The target is a restriction endonuclease from Pseudomonadota.

Target sequence: MSNKHRGDAFARLVGEYLSRNGYHVEPEYPTSVGLGARKKKHRFDFGNEKILIECKAYDWTAGSNNPSAKIATLNEAMMYFHSAPPDYKKMVFVSATGKKGVRTSETFAEYYARLHGHFIPDDVELWEFNTETLNARRIAL

Starting binder sequence: MDLERASTEELEAFMEALLILAFALVGQEPRGELRRAARRAERLARSLPPSARRFVERRAREMLDPANRRRVASELAVEIRAARRVLLRRRRQ

A model of the two together, with the target as the first chain:
Amino acid sequence: MSNKHRGDAFARLVGEYLSRNGYHVEPEYPTSVGLGARKKKHRFDFGNEKILIECKAYDWTAGSNNPSAKIATLNEAMMYFHSAPPDYKKMVFVSATGKKGVRTSETFAEYYARLHGHFIPDDVELWEFNTETLNARRIAL
Amino acid sequence: MDLERASTEELEAFMEALLILAFALVGQEPRGELRRAARRAERLARSLPPSARRFVERRAREMLDPANRRRVASELAVEIRAARRVLLRRRRQ
Repeated sequence: MSNKHRGDAFARLVGEYLSRNGYHVEPEYPTSVGLGARKKKHRFDFGNEKILIECKAYDWTAGSNNPSAKIATLNEAMMYFHSAPPDYKKMVFVSATGKKGVRTSETFAEYYARLHGHFIPDDVELWEFNTETLNARRIAL
Repeated sequence: MDLERASTEELEAFMEALLILAFALVGQEPRGELRRAARRAERLARSLPPSARRFVERRAREMLDPANRRRVASELAVEIRAARRVLLRRRRQ
């Protein structure tokens, strides 16, 4: 399964969760991001006029345990949120299957929050979405 | 720069310069793109107060060395968040 296919499948699961929990969002929502004169459209996985949401299908994997690449793409998403308008609620969903890291008892989202939480904007919520139970929990920052 | 005393316009320009560097670093761009980002951020920083300009110039130089990139990315992220924290607070008032 390709990374694009995995990412699309994850976004669909999160979208169903959002719908079940009363969020009325559009998929692939464009928003102008940037500061000053250099703005561009960025397509968030979900959103509306009040909410911006990104989904990252990143979990510990036995076969490709390269956390630096996954961390880099999460940090890039956080930079988009830093450049996004301030009046939106902002959420990032990271996938989980219950696996823990090789060198830690943490999920990938917990590991990211502990070691890389300084990348997370103050107005962004980090959520872990369990793809087996179809439930989510907010990660404390 | 004293982030709490900076004007909103100064903070936005500072953050713009820092985000140019940060996107290039976190995007794992090749050295040529890092050099272009460094030059763009330095040009933007010329209009900022001296301490903010020096902050940008130092990070723009340091990030060109692979040994510094993780540290510089972290320092940029911390500063971006600190500046944005001030901007968010001002919008809530």

All structures and binding effects described here are computed predictions, not measurements.

## Candidate 1

One would expect the M15→R + E16→K + L88→I + R92→Q variant to bind the target far more weakly than the starting design, which remains the current lead. Binder M15 packs against target L35, whereas R15 instead hydrogen-bonds to the backbone of target H82. K16 keeps its contact with target L35, I88 keeps target P86 but loses D123, and position 92 has no lasting contact in either form. Binder L19 and A22 also lose contact with target S83 and M79, respectively. Reduced packing along helix 1 is a plausible cause, but no single replacement can be blamed.

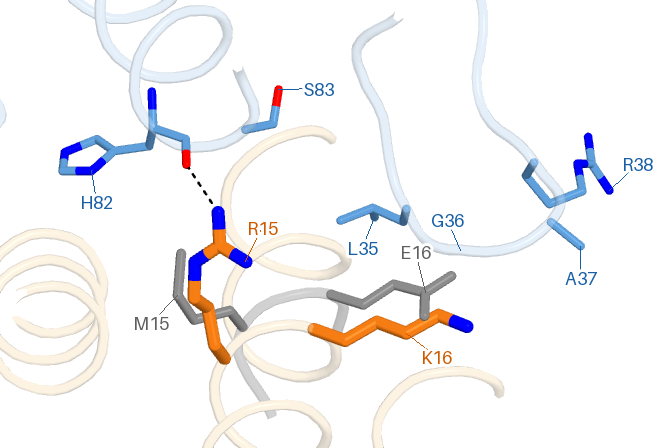
E16→K and M15→R near target L35, R38 and H82, with old side chains in gray, new ones in orange and target residues in blue. Each close-up shows one of several predicted models, with close polar atoms joined by dashes; the description keeps to bonds found in a majority of the models.

## Candidate 2

As a result of M15→L + E16→M + F23→Y + A73→L, predicted affinity falls sharply. In the current lead, binder M15 and E16 rest on target L35, F23 on target M79 and Y80, and A73 on target F119. The variant has no reliable modelled placement, so its contacts cannot explain the loss.

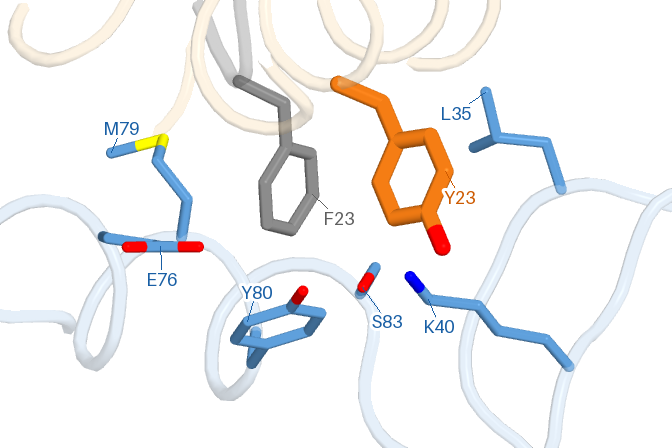
F23→Y near target E76, M79 and Y80.

## Candidate 3

E12→Y seems, in the model, to hurt binding. Binder E12 only grazes target L35, and the tyrosine packs against it. However, binder E16 loses its own contact with that leucine, and binder L88 loses target D123. The ring may displace existing packing more than it adds to it.

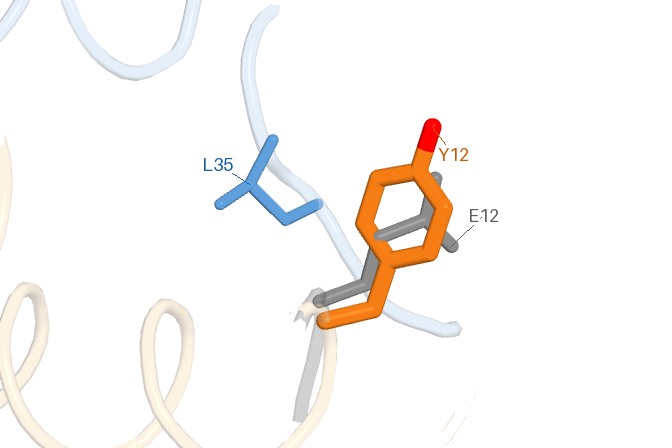
E12→Y beside target L35.

## Candidate 4

The sequence containing R84→S is predicted to bind about as tightly as the current lead and is not adopted. Binder R84, in helix 4, hydrogen-bonds to the backbone of target F81, H82 and A84, packs against H82 and forms a salt bridge with D123, but lies near the like-charged target K90. Serine offers only a hydrogen bond to target H82. Relief of repulsion and shifted packing, with binder M15 and L19 now reaching target H82, may offset the losses.

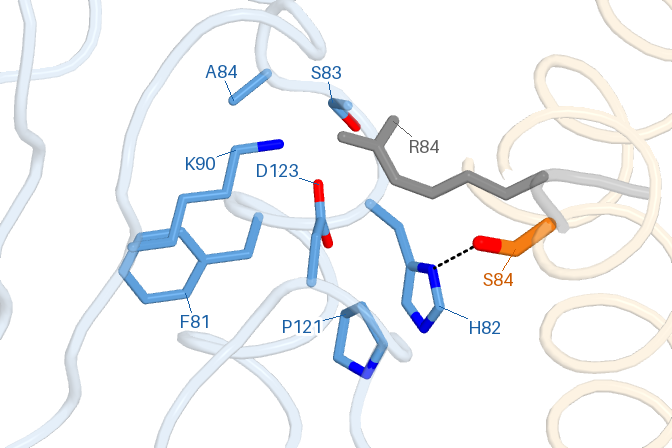
R84→S near target H82, K90 and D123.

## Candidate 5

With E16→M + F23→T + I80→L + R81→K on the binder, computed affinity decreases relative to the current lead. M16 adds contact with target R38, and L80 keeps target H82. The small T23, however, gives up the phenyl ring's packing against target M79 and Y80. K81 hydrogen-bonds to the target backbone at H118 and I120 but lacks the arginine's packing against H82, H118, P121 and D122. Either loss could contribute.

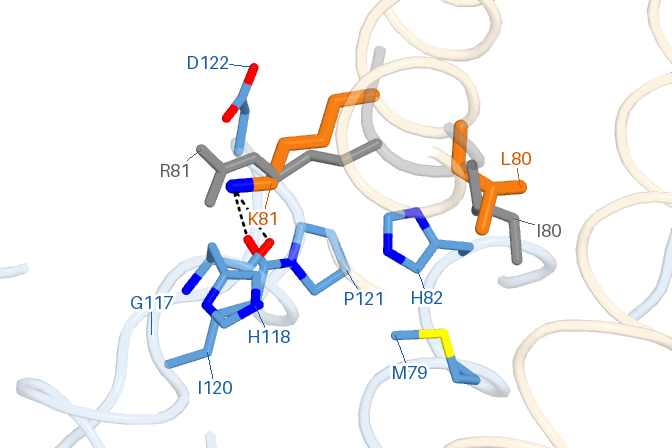
R81→K and I80→L near target H82, H118, I120 and D122.

## Candidate 6

Modeling suggests that, upon R40→E, the binder gains affinity for the target. Binder R40, in helix 2, sits close to target R38, pairing like charges. Glutamate instead packs against that arginine and forms a salt bridge with it. Binder E16 and I20 now contact it too, E16 also through a salt bridge. The charge reversal probably turns a repulsive patch into a complementary one. This variant becomes the current lead.

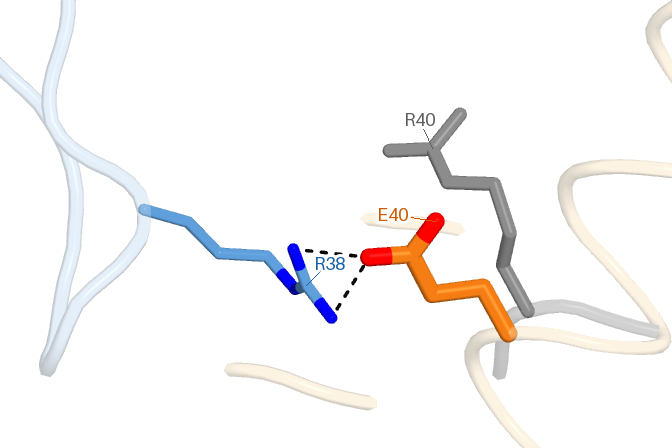
R40→E beside target R38.

## Candidate 7

One would expect the E16→Q + I20→R + L44→I + R85→H variant to bind much more weakly than the current lead. Around target R38, binder Q16 loses the salt bridge, R20 trades packing for a like-charge approach, and I44 loses a marginal contact. Binder H85 reduces a salt bridge with target D122 to a hydrogen bond, although binder R81 picks up that bridge. Renewed repulsion at target R38 is a likely contributor, but is not tested alone.

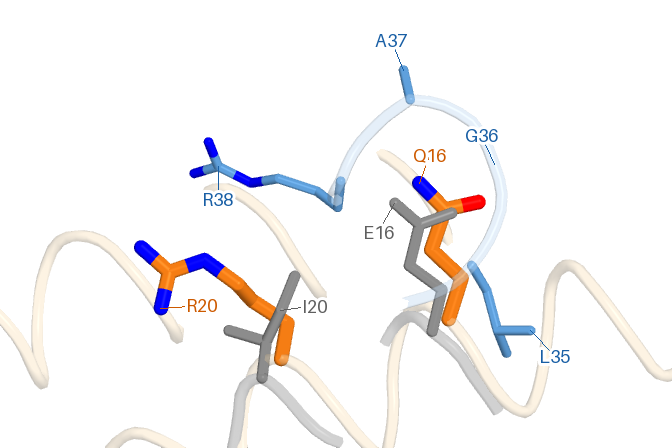
E16→Q and I20→R near target L35 and R38.

## Candidate 8

As a result of G27→R + Q28→R + P49→S + L87→W, predicted affinity increases. Binder G27 and L87 have no stable target contacts. R27, in helix 1, packs against and forms a salt bridge with target E76 and hydrogen-bonds to Y80, despite the nearby positive K40. W87, in helix 4, lays its large ring against target L35 and P86. Loop residue 28 goes from packing against target A72 to merely brushing it, and position 49 stays out of contact. R27 and W87 are the likeliest contributors, though neither is isolated. All four replacements join E40 in the current lead.

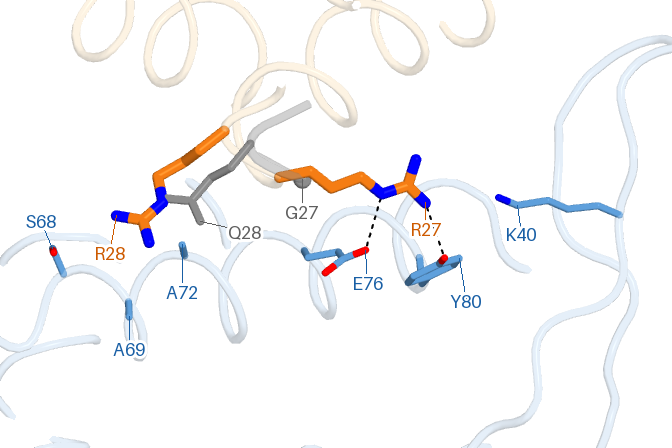
G27→R and Q28→R near target K40, A72, E76 and Y80.

## Candidate 9

R81→Y appears to hurt predicted binding severely. Binder R81 packs against target H82, H118 and D122, hydrogen-bonds to the G117 backbone and forms a salt bridge with D122. Tyrosine contacts only target P121 and D122, hydrogen-bonding to the latter, and binder V78 loses target H118. A rigid, neutral ring apparently cannot match the reach and charge of arginine.

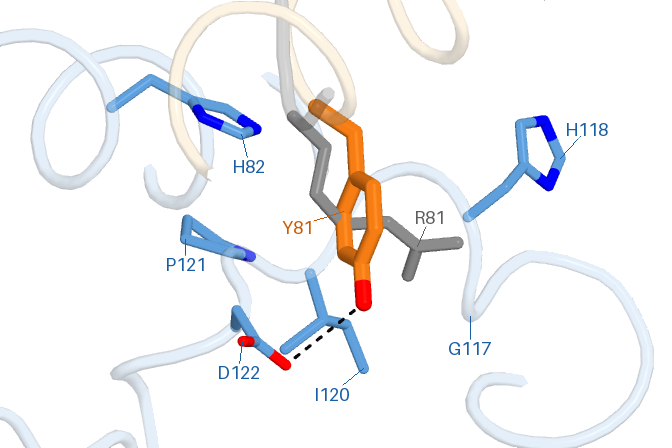
R81→Y near target H82, G117, H118 and D122.

## Candidate 10

The sequence containing R28→I + E40→Q + A73→V + R81→Y is predicted to bind far more loosely than the current lead. It removes the charges that pair binder E40 with target R38 and binder R81 with target D122, enlarges the alanine facing target F119, and alters the peripheral position 28. No dependable complex emerges. Y81 is costly on its own, so the effect of the other replacements is unknown.

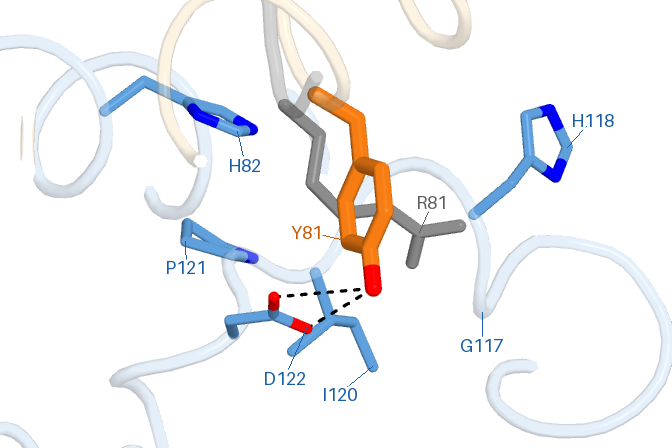
R81→Y near target H118, P121 and D122.

## Candidate 11

With E16→K + E40→D + R81→M + R84→Y on the binder, computed affinity drops far below that of the current lead. The replaced glutamates both engage target R38, and the replaced arginines pair with target D122 and D123. Disrupted charge complementarity could be responsible, but the variant's placement is too uncertain to show this.

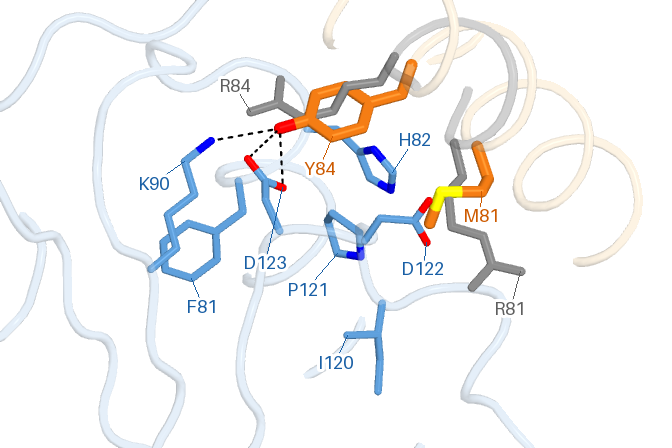
R84→Y and R81→M near target H82, D122 and D123.

## Candidate 12

Modeling suggests that, upon T8→V, the binder roughly retains its affinity. Neither side chain at this helix 1 position makes lasting contact with the target. Binder L19 gains packing against target L35 without evident benefit, and the current lead is kept.

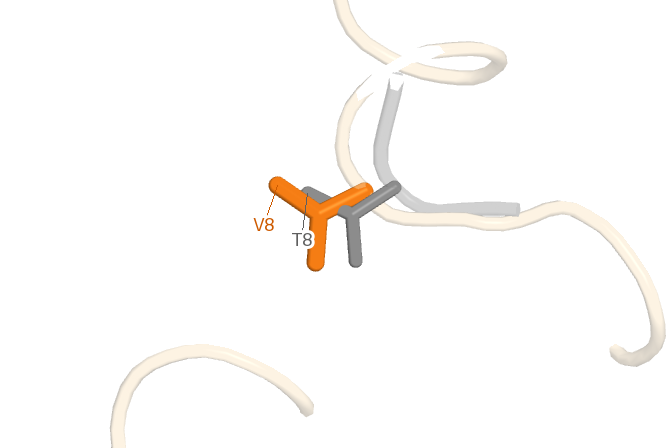
T8→V, with no target residue close enough to be drawn.

## Candidate 13

One would expect the L44→K + A77→G + R85→P + W87→F variant to bind far more weakly than the current lead. Binder L44 skims target R38, A77 sits against target H118 and F119, R85 pairs with target D122, and W87 covers target L35 and P86. The new contacts cannot be assigned with confidence. Glycine and proline both tend to destabilize helices, so helix 4 itself may be compromised.

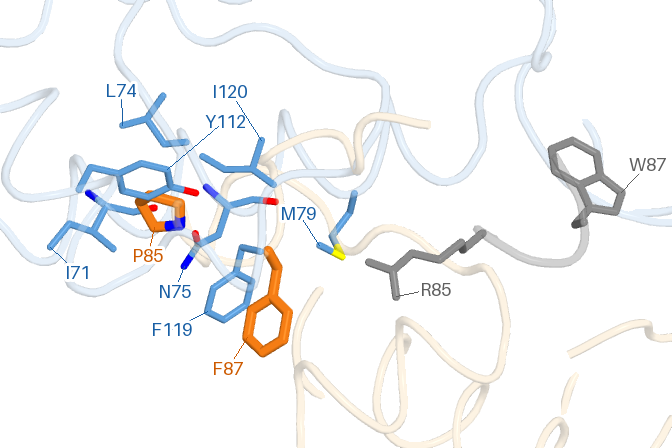
W87→F and R85→P, with the variant superimposed on the current lead's pose, near target M79, Y112, F119 and I120.

## Candidate 14

As a result of R81→H, predicted affinity decreases. Like tyrosine, histidine packs against target P121 and D122 and hydrogen-bonds to D122, while forfeiting the salt bridge and the contacts with H82, G117 and H118. Binder R84 also loses its hydrogen bond to the target A84 backbone. The penalty is smaller than for tyrosine, but again suggests a preference for the long, charged side chain.

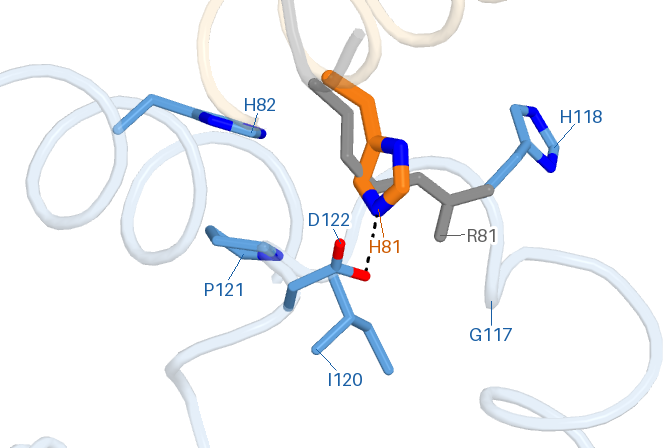
R81→H near target H82, H118, P121 and D122.

## Candidate 15

F23→L seems to weaken modelled binding. Binder F23 spans target E76, M79 and Y80, whereas leucine reaches only M79. Binder V26 also loses target M79, and binder E16 its hydrogen bond to the target R38 backbone. Hydrophobicity alone appears insufficient here, and the breadth of the phenyl ring probably matters.

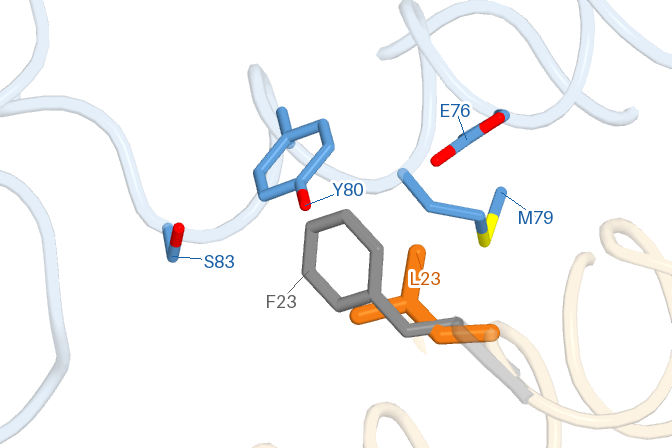
F23→L near target E76, M79 and Y80.

## Candidate 16

The sequence containing R90→H is predicted to bind with essentially unchanged tightness. Binder position 90, late in helix 4, has no persistent target contact with either side chain, consistent with its indifference. The replacement is not carried forward.

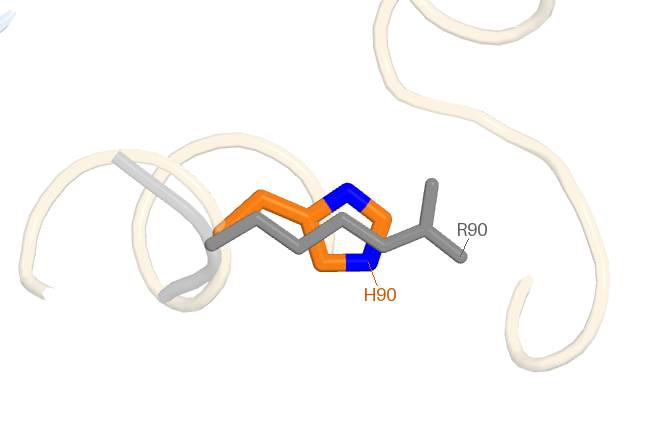
R90→H, with no target residue near enough to be shown.

## Final design and target preferences

The best design overall is candidate 8, which differs from the start by G27→R + Q28→R + R40→E + P49→S + L87→W. It has higher predicted affinity than the start and a confidently modelled interface.

Final binder sequence: MDLERASTEELEAFMEALLILAFALVRREPRGELRRAAREAERLARSLSPSARRFVERRAREMLDPANRRRVASELAVEIRAARRVWLRRRRQ

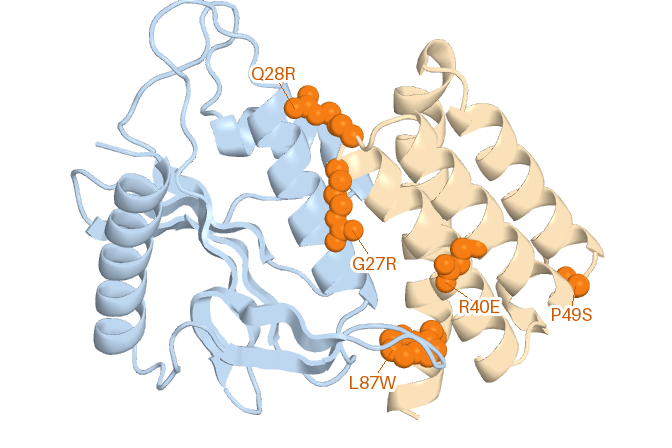
The final complex, with the target in pale blue, the binder in pale orange and side chains that differ from the start as orange spheres.

The predictions favor a binder that combines hydrophobic packing with matched charges. In helix 1, binder M15 covers target L35, while L19, A22, F23 and V26 gather around target M79, with phenylalanine preferred over leucine at 23. In helix 4, binder A73 and A77 lie against target F119, S74 and V78 against H118, and I80 against H82. Target R38 favors acidic neighbors, most clearly binder E40, with support from E16. The acidic target D122 is met by binder R85 and especially R81, which also reaches the target backbone. Binder R27, facing target E76, and W87, on target L35 and P86, are favored as part of a group of replacements.

The predictions disfavor positive charge beside target R38, tyrosine or histidine at binder position 81, tyrosine at 12 and a smaller side chain at 23. Glycine and proline within helix 4 are also suspect, although tested only in combination. Binder positions 8 and 90 tolerate the replacements tried, as does 84 in the starting design, so an extensively bonded residue is not necessarily an essential one.